Scientist: The target is a DNA-binding transcriptional regulator of the ArsR family, or possibly one domain of it: MVEQEPDDLDLDAVFQALSHPIRRSILEQLTDGPESVSDLAEPHDVSLPAISKHLRVLEDAGLIDVTKDGTVRRCHLDAVPLSAAFGWLTQYRVFWEDRLDALANHLENENQ

The starting binder is a nanobody: EVQLVESGGGLVQPGGSLTLSCAASGSIHGILLMAWYRQAPGKKRELVAEIFAHGEINYMDSVKGRFTISRDNAKNSVYLQMNSLRAEDTAVYYCAAVTLSAEGFGKSHWGQGTLVTVSS

The two are predicted to dock like this:
């Protein structure tokens, strides 16, 4: 399995993976590029099994890919499932934008 | 940190065409979508087109069939092909990106803008 197809995305797994602050922090660390498992673990002061469990949840949700570079495991961010989750959430923004536009127009008129 | 640099704006006659480009650099791995917005003088900034990392594309109604957004992943760039330009398309066009943030689901980043003027 090389890449995830759009129809194979598991939004439940993505949202479950995002429900933990350590996992969100790990994903943010990876926006700058791939990092070793040891570098990802350093800021969190938790046990190695605990970090490994978090990485498993992220990998199972498709949010990271783990590769070996010699003896070092390296994590790579995959933004595709996150983009799909963001798209799902923002489909409701048309509904809220109508209401927010009405409020913004009201506020602009009061300020004029 | 994500940096966005737009190019391709200019003066064009009605019915003409332009291609806008936006190159992204920096913390690009967390980009969830890239988009083009525009703002005419005295008007609110409005979404023109967006393309998600998962491939979904959306356009505002008035540009459908005339504008095409595309992405070159190798160059981390997005493009807006604007055809059949009209006077009402005159605006400063901004490239935007939404990225992952640990403090929230998305954080917006903006380019400096490129002016498009459609005039006889």
């Amino acid at each position: 399995m090389v890449e995830q197809e759009p129809d194979d995305l598991d939004l439940d797994a993505v949202f479950q993976a995002l429900s933990h602050p350590i996992r969100r922090s790990i994903l943010e660390q990876l926006t700058d590029g791939p990092e070793s498992v040891s570098d990802l673990a350093e800021p969190h002061d938790v046990s190695l099994p605990a970090i490994s469990k978090h990485l498993r949840v992220l990998e199972d949700a498709g949010l990271i890919d783990v590769t070996k570079d010699g003896t070092v495991r390296r994590c790579h961010l995959d933004a595709v499932p996150l983009s799909a989750a963001f798209g799902w959430l923002t489909q409701y923004r048309v509904f809220w934008e109508d209401r927010l536009d009405a409020l913004a127009n009201h506020l602009e008129n009061e300020n004029q | 940190e994500v940096q966005l640099v737009e190019s391709g704006g200019g003066l064009v006659q009605p019915g003409g065409s332009l291609t806008l480009s936006c190159a992204a650099s920096g913390s690009i791995h967390g980009i969830l979508l890239m988009a083009w917005y525009r703002q005419a003088p005295g008007k609110k900034r409005e979404l023109v087109a967006e393309i998600f990392a998962h491939g979904e594309i959306n356009y505002m109604d008035s540009v459908k069939g005339r504008f095409t957004i595309s992405r070159d992943n190798a160059k981390n760039s997005v493009y807006l092909q604007m055809n059949s330009l009209r006077a009402e398309d005159t605006a400063v066009y901004y490239c935007a990106a939404v990225t992952l943030s640990a403090e929230g689901f998305g954080k917006s980043h903006w380019g400096q803008g490129t002016l498009v003027t459609v005039s006889s």

Where do they meet?

Colleague: Mostly on target helices. Numbering each chain sequentially, without an antibody scheme, the binder's CDR1 loop reaches target Thr31 and Asp32, CDR2 lies along target Ser83 to Gly87, and CDR3 spans target Glu28 and Phe86. All structures and binding changes here come from computer prediction, with no laboratory measurement.

Scientist: The first variant has serine in place of binder Ala53, whose backbone hydrogen-bonds to target Ser83, and threonine in place of Gly104, which has no steady contact. What happens?

Colleague: Computed binding goes up, and both changes are kept. Ser53 makes the same bond and Thr104 finds no steady partner, so the contacts don't explain the gain.

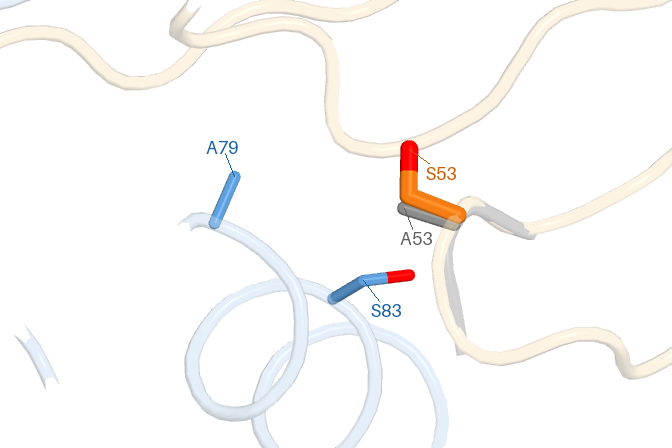
Serine in place of Ala53, with the old side chain gray, the new one orange, and target Ala79 and Ser83 blue. In every panel, a dashed line is a polar contact in that particular model; only those that persist from model to model count as bonds in the text.

Scientist: Building each time on the best design so far, what about threonine in place of Phe52, which rests against target Gly87?

Colleague: Computed binding drops sharply, and the binder can't be placed reliably. Glycine has no side chain, so it probably leaves a surface that a broad ring covers better than threonine can.

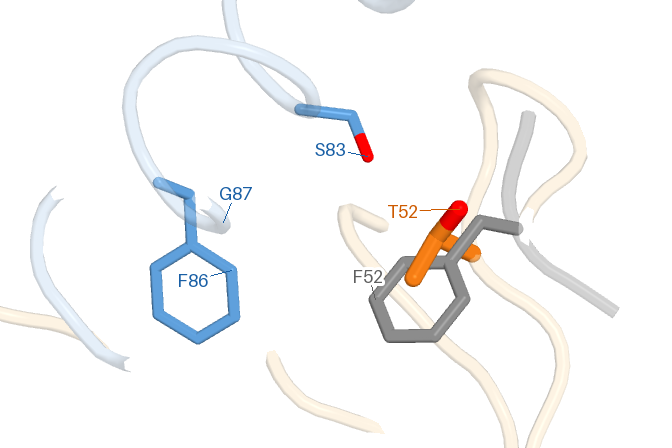
Threonine in place of Phe52, with target Ser83, Phe86 and Gly87.

Scientist: And tyrosine in place of Val98, with alanine in place of Gly106? The valine lies against target Phe86, which the glycine only grazes.

Colleague: Computed binding rises, making this the best design so far. Both new residues contact target Phe86, and binder Phe52 now does too. Enclosing that hydrophobic ring more fully probably helps, though neither change can take the credit alone.

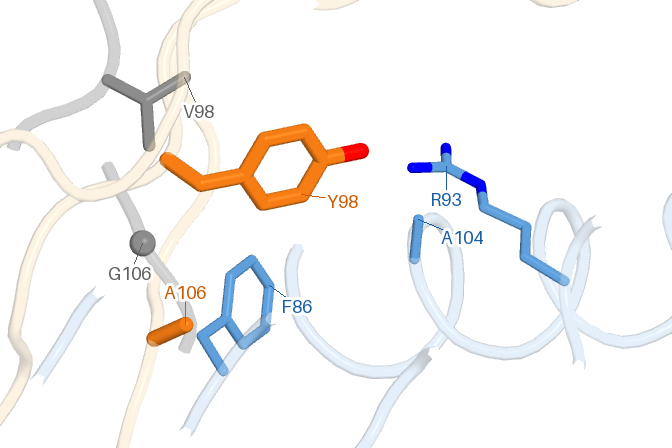
Tyrosine in place of Val98 and alanine in place of Gly106, with target Phe86, Arg93 and Ala104.

Scientist: Binder Ser27 touches target Thr31 and hydrogen-bonds to Asp32, while binder Leu32 sits against target Leu82, Ser83 and Phe86. What about asparagine in place of Ser27 and methionine in place of Leu32?

Colleague: Computed binding goes down. Most of those contacts survive, but target Thr31 loses its backbone hydrogen bond with binder His29 and its contacts with binder positions 27 and 100. That edge of the interface may loosen.

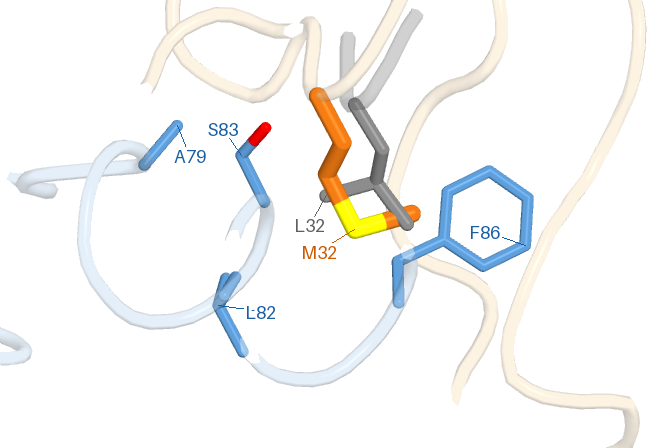
Methionine in place of Leu32, with target Leu82, Ser83 and Phe86.

Scientist: Suppose alanine returns in place of Ser53, whose backbone bonds to target Ser83?

Colleague: Computed binding holds level, and Ser53 stays. Alanine makes the same bond, which needs no side-chain hydroxyl. This hints that the earlier gain owes more to binder Thr104.

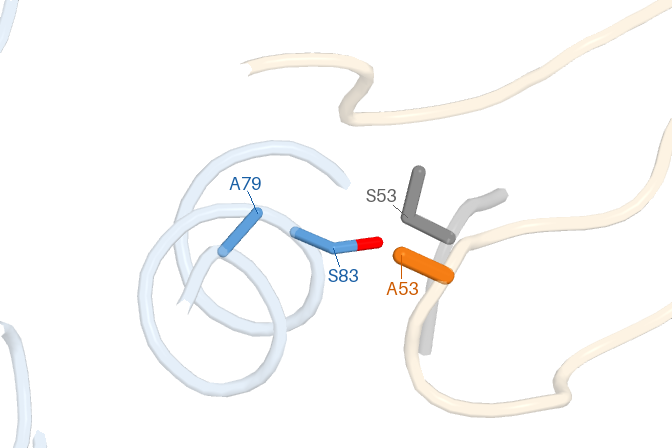
Alanine in place of Ser53, with target Ala79 and Ser83.

Scientist: What about arginine in place of Lys107, which has no lasting contact with the target?

Colleague: Computed binding is about the same, so lysine remains. Arginine keeps the charge and likewise finds no partner. Binder His29 loses contact with target Asp32, apparently at little cost.

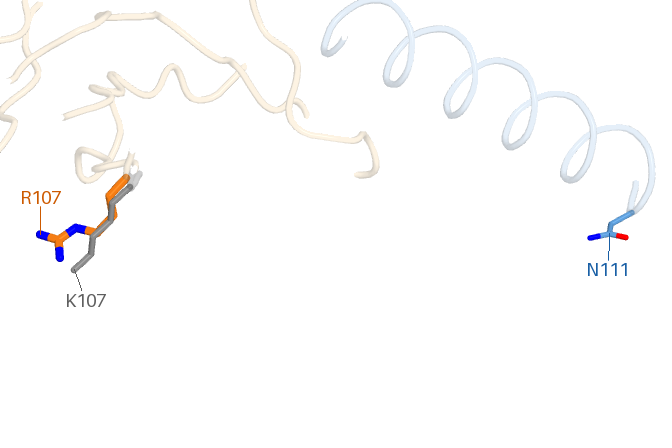
Arginine in place of Lys107, with target Asn111.

Scientist: Take valine in place of Ile28 and lysine in place of Gly30. Both old residues brush target Thr31, and the glycine also skims target Leu77.

Colleague: Computed binding falls steeply. Val28 has no steady contact, while Lys30 forms a salt bridge with target Asp32 and bonds to Thr31's backbone. But binder Ser27 and His29 lose their hydrogen bonds to those same residues, so the new interactions may displace more useful ones.

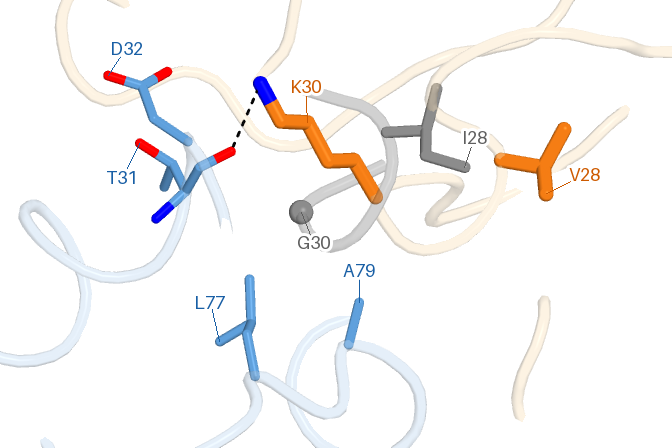
Lysine in place of Gly30 and valine in place of Ile28, with target Thr31, Asp32 and Leu77.

Scientist: What of methionine in place of Tyr98, which touches target Phe86, with tyrosine in place of Phe105, which now nestles among target Leu18, Ala85, Phe86 and Leu89?

Colleague: There is a large drop in computed binding, with no dependable bound arrangement. A hydroxyl may be costly to bury in that nonpolar patch, but losing the ring at binder position 98 could also matter.

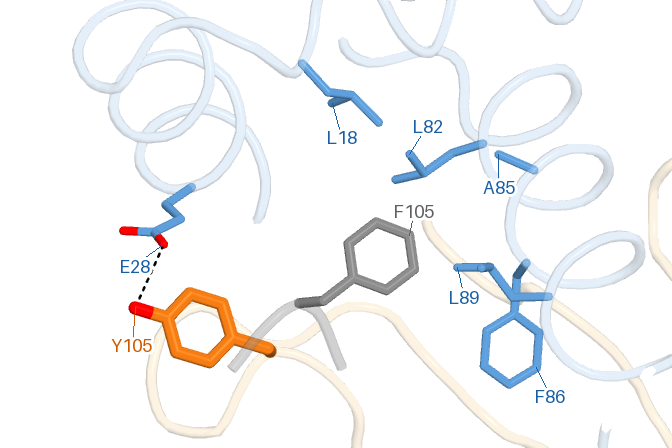
Tyrosine in place of Phe105, with target Leu18, Ala85, Phe86 and Leu89.

Scientist: And arginine in place of Phe105 in that same patch, with asparagine in place of Ser27, the partner of target Thr31 and Asp32?

Colleague: Computed binding goes far down, and the complex is too uncertain to read contacts from. A charge among hydrophobic side chains is a likely cause, although Asn27 also appears in an earlier losing variant.

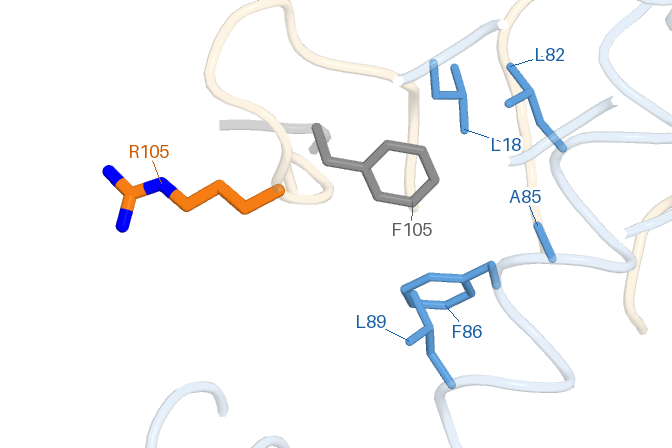
Arginine in place of Phe105, with target Leu18, Ala85, Phe86 and Leu89.

Scientist: How about leucine in place of Tyr98, beside target Phe86, and tyrosine in place of Thr104, which lacks a steady partner?

Colleague: The pair lowers computed binding greatly. Leu98 still touches target Phe86 and Tyr104 makes no lasting contact, so the contacts offer little explanation. Leucine may be a poor substitute for ring-against-ring packing.

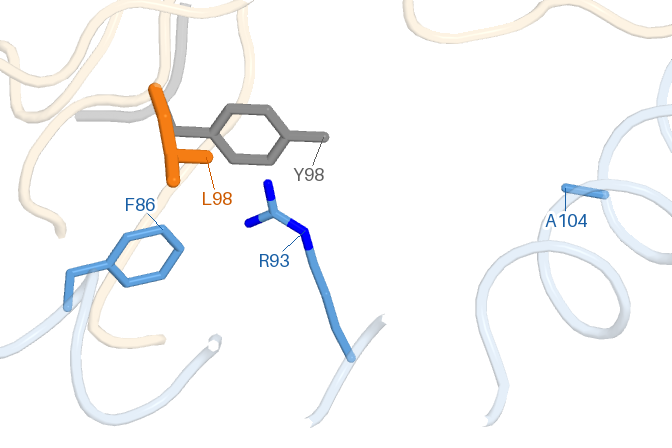
Leucine in place of Tyr98, with target Phe86, Arg93 and Ala104.

Scientist: Binder Ala106 also touches target Phe86. What does methionine in place of Ala106 do?

Colleague: Computed binding declines. Methionine still meets the ring, but binder Leu100 loses contact with target Thr31. Perhaps the longer side chain nudges CDR3 out of position.

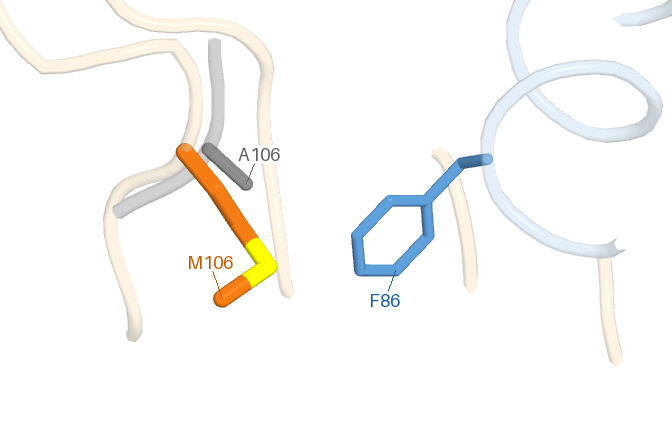
Methionine in place of Ala106, with target Phe86.

Scientist: Consider isoleucine in place of Phe52, which covers target Phe86 and Gly87, and serine in place of Thr104, which holds no steady contact.

Colleague: Computed binding plunges. Ser104 has no partner either. Ile52 touches target Ser83 and Gly87 but misses Phe86, and binder His29 loses its backbone bond to target Thr31. As with threonine at 52, a branched side chain seems unable to replace the flat ring.

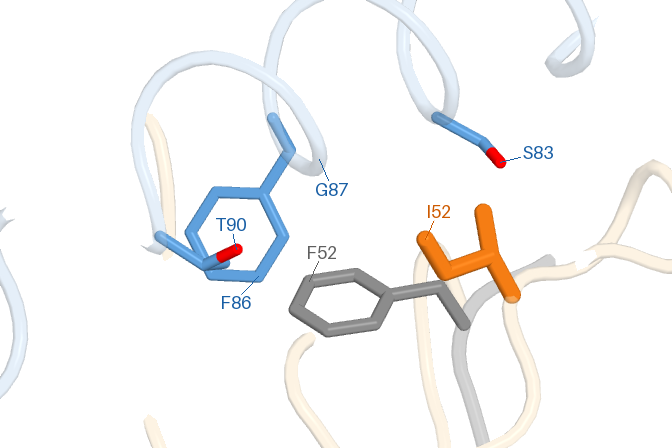
Isoleucine in place of Phe52, with target Ser83, Phe86 and Gly87.

Scientist: Binder Ala102 touches target Arg24 and Glu28 and bonds to both through its backbone. What about proline in place of Ala102, with leucine in place of Phe105 in the nonpolar patch?

Colleague: Computed binding goes down a long way. Pro102 keeps the packing but loses the hydrogen bonds, plausibly in part because proline has no backbone NH. Leu105 reaches target Phe86 and Leu89 but misses Leu18 and Ala85. Either loss could be responsible.

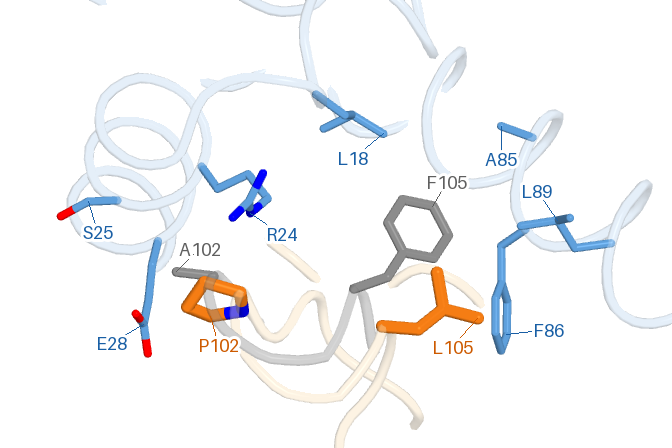
Leucine in place of Phe105 and proline in place of Ala102, with target Arg24, Glu28, Phe86 and Leu89.

Scientist: And isoleucine in place of Leu32, which lies against target Leu82, Ser83 and Phe86?

Colleague: That lowers computed binding. The neighbours and the backbone bond to target Ser83 persist, leaving the result unexplained. Branching nearer the backbone may simply fit less well.

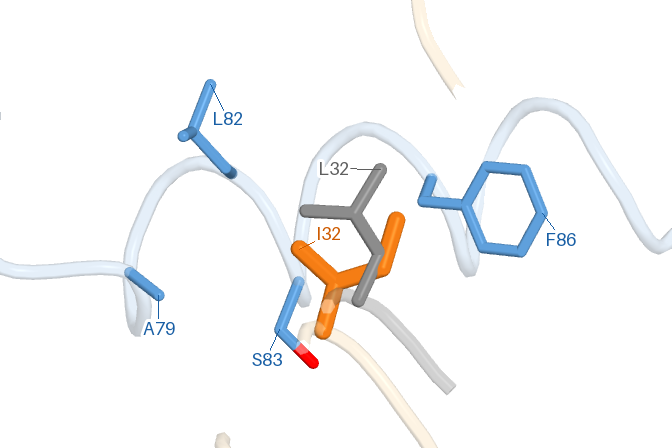
Isoleucine in place of Leu32, with target Leu82, Ser83 and Phe86.

Scientist: What about phenylalanine in place of Leu100, which contacts target Leu27, Thr31 and Leu82?

Colleague: Computed binding goes up, and this becomes the best design so far. The ring gives up target Thr31, keeps Leu27 and Leu82, and adds Leu18, Arg24 and Glu28. It probably fills the space between the helices better, where even charged side chains offer nonpolar stems to pack against.

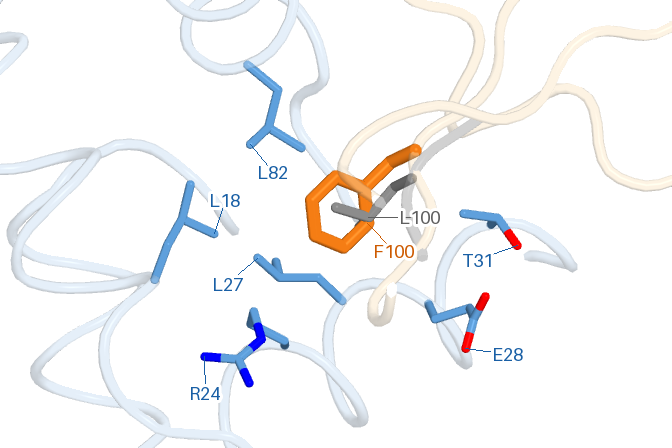
Phenylalanine in place of Leu100, with target Leu18, Arg24, Leu27, Glu28 and Leu82.

Scientist: Now take asparagine in place of Gly30, which grazes target Thr31, Leu77 and Ala79, and tyrosine in place of Phe52, over target Phe86 and Gly87.

Colleague: Computed binding falls. Asn30 makes the same faint contacts, and Tyr52 keeps the packing while adding a hydrogen bond to target Thr90. However, binder Ser27 and His29 lose their bonds to target Asp32 and Thr31. That happens in both variants replacing Gly30, suggesting CDR1 relies on glycine's small size or flexibility.

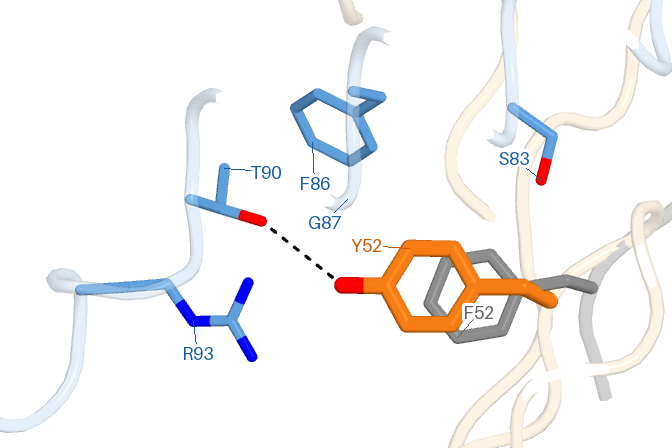
Tyrosine in place of Phe52, with target Phe86, Gly87 and Thr90.

Scientist: What about alanine in place of Glu56, which has no steady contact, and leucine in place of Phe100, which spans target Leu18, Arg24, Leu27, Glu28 and Leu82?

Colleague: Computed binding goes down. Leucine returns to its earlier contacts, losing target Leu18, Arg24 and Glu28. This fits a preference for the larger ring, though Ala56's effect can't be separated.

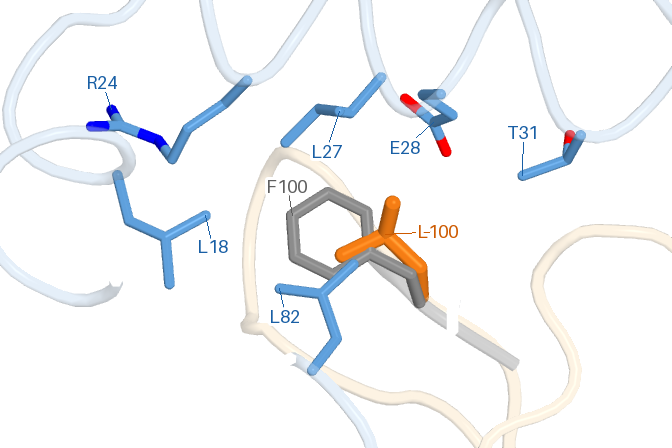
Leucine in place of Phe100, with target Leu18, Leu27, Thr31 and Leu82.

Scientist: And tryptophan in place of His29, which touches target Thr31 and Gly33 and pairs with Thr31's backbone?

Colleague: Computed binding is essentially unchanged, so histidine stays. Tryptophan keeps the bond and also reaches target Asp32 and Pro34. The backbone pairing seems to matter more than extra surface here.

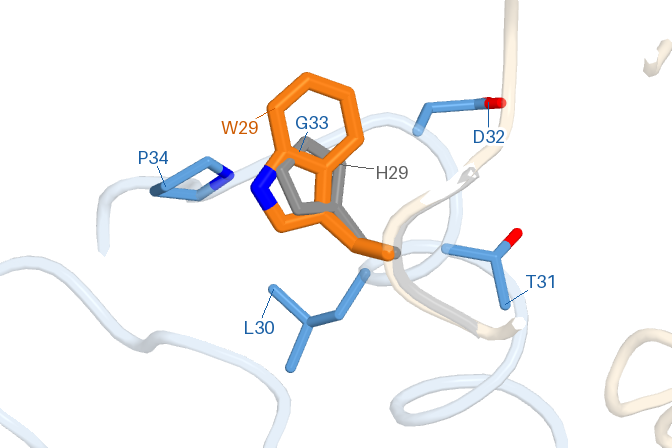
Tryptophan in place of His29, with target Thr31, Asp32, Gly33 and Pro34.

Scientist: Binder Ser27 hydrogen-bonds to target Asp32, and binder His54 touches and bonds to target Ser83 and Ala84. What about arginine in place of Ser27 and asparagine in place of His54?

Colleague: Computed binding drops. Arg27 gains a salt bridge with target Asp32, but Asn54 retains only its backbone bond to target Ser83 and contact with Ala84. Losing histidine's other hydrogen bonds may outweigh the new charge pair.

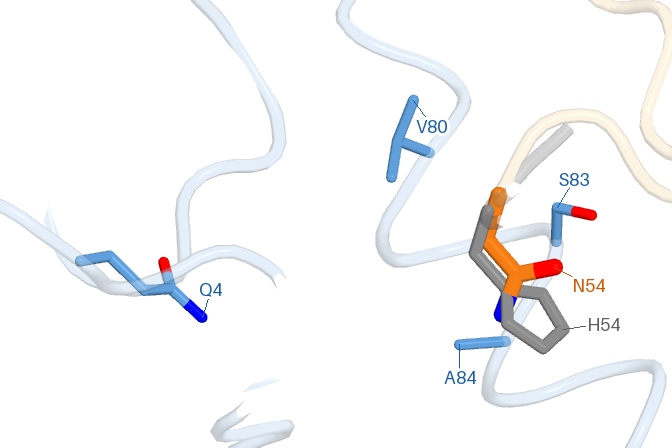
Asparagine in place of His54, with target Ser83 and Ala84.

Scientist: Which design is best overall?

Colleague: The one carrying Ser53, Tyr98, Phe100, Thr104 and Ala106, with a confidently predicted interface and computed binding far above the start: EVQLVESGGGLVQPGGSLTLSCAASGSIHGILLMAWYRQAPGKKRELVAEIFSHGEINYMDSVKGRFTISRDNAKNSVYLQMNSLRAEDTAVYYCAAYTFSAETFAKSHWGQGTLVTVSS

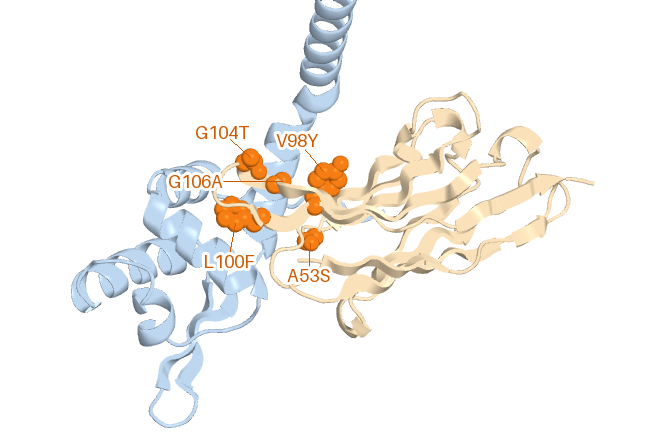
The whole final complex, with the target pale blue, the binder pale orange, and side chains that differ from the start as orange spheres.

Scientist: So what does this target want from a binder?

Colleague: The predictions favor aromatic rings on its helices: binder Phe52 over target Gly87, binder Tyr98 against target Phe86, binder Phe100 by target Leu27 and Leu82, and binder Phe105 by target Leu18 and Leu89. Binder Leu32, Leu33 and a small Ala106 complete the enclosure of target Phe86.

Around that core, they favor keeping the hydrogen bonds of binder Ser27 and His54 and of the backbone at positions 29, 53 and 102. Binder Glu50 pairs with target Arg93, though no variant tests it. Binder positions 29, 53 and 107 tolerate the alternatives tried.

They argue against small or branched residues at binder position 52, isoleucine at 32 and bulk at 106. Less certainly, since those changes come in pairs, they disfavor replacing Gly30, Tyr98, Thr104 or Phe105, or putting proline at 102. They also discourage gaining a salt bridge at the expense of existing hydrogen bonds.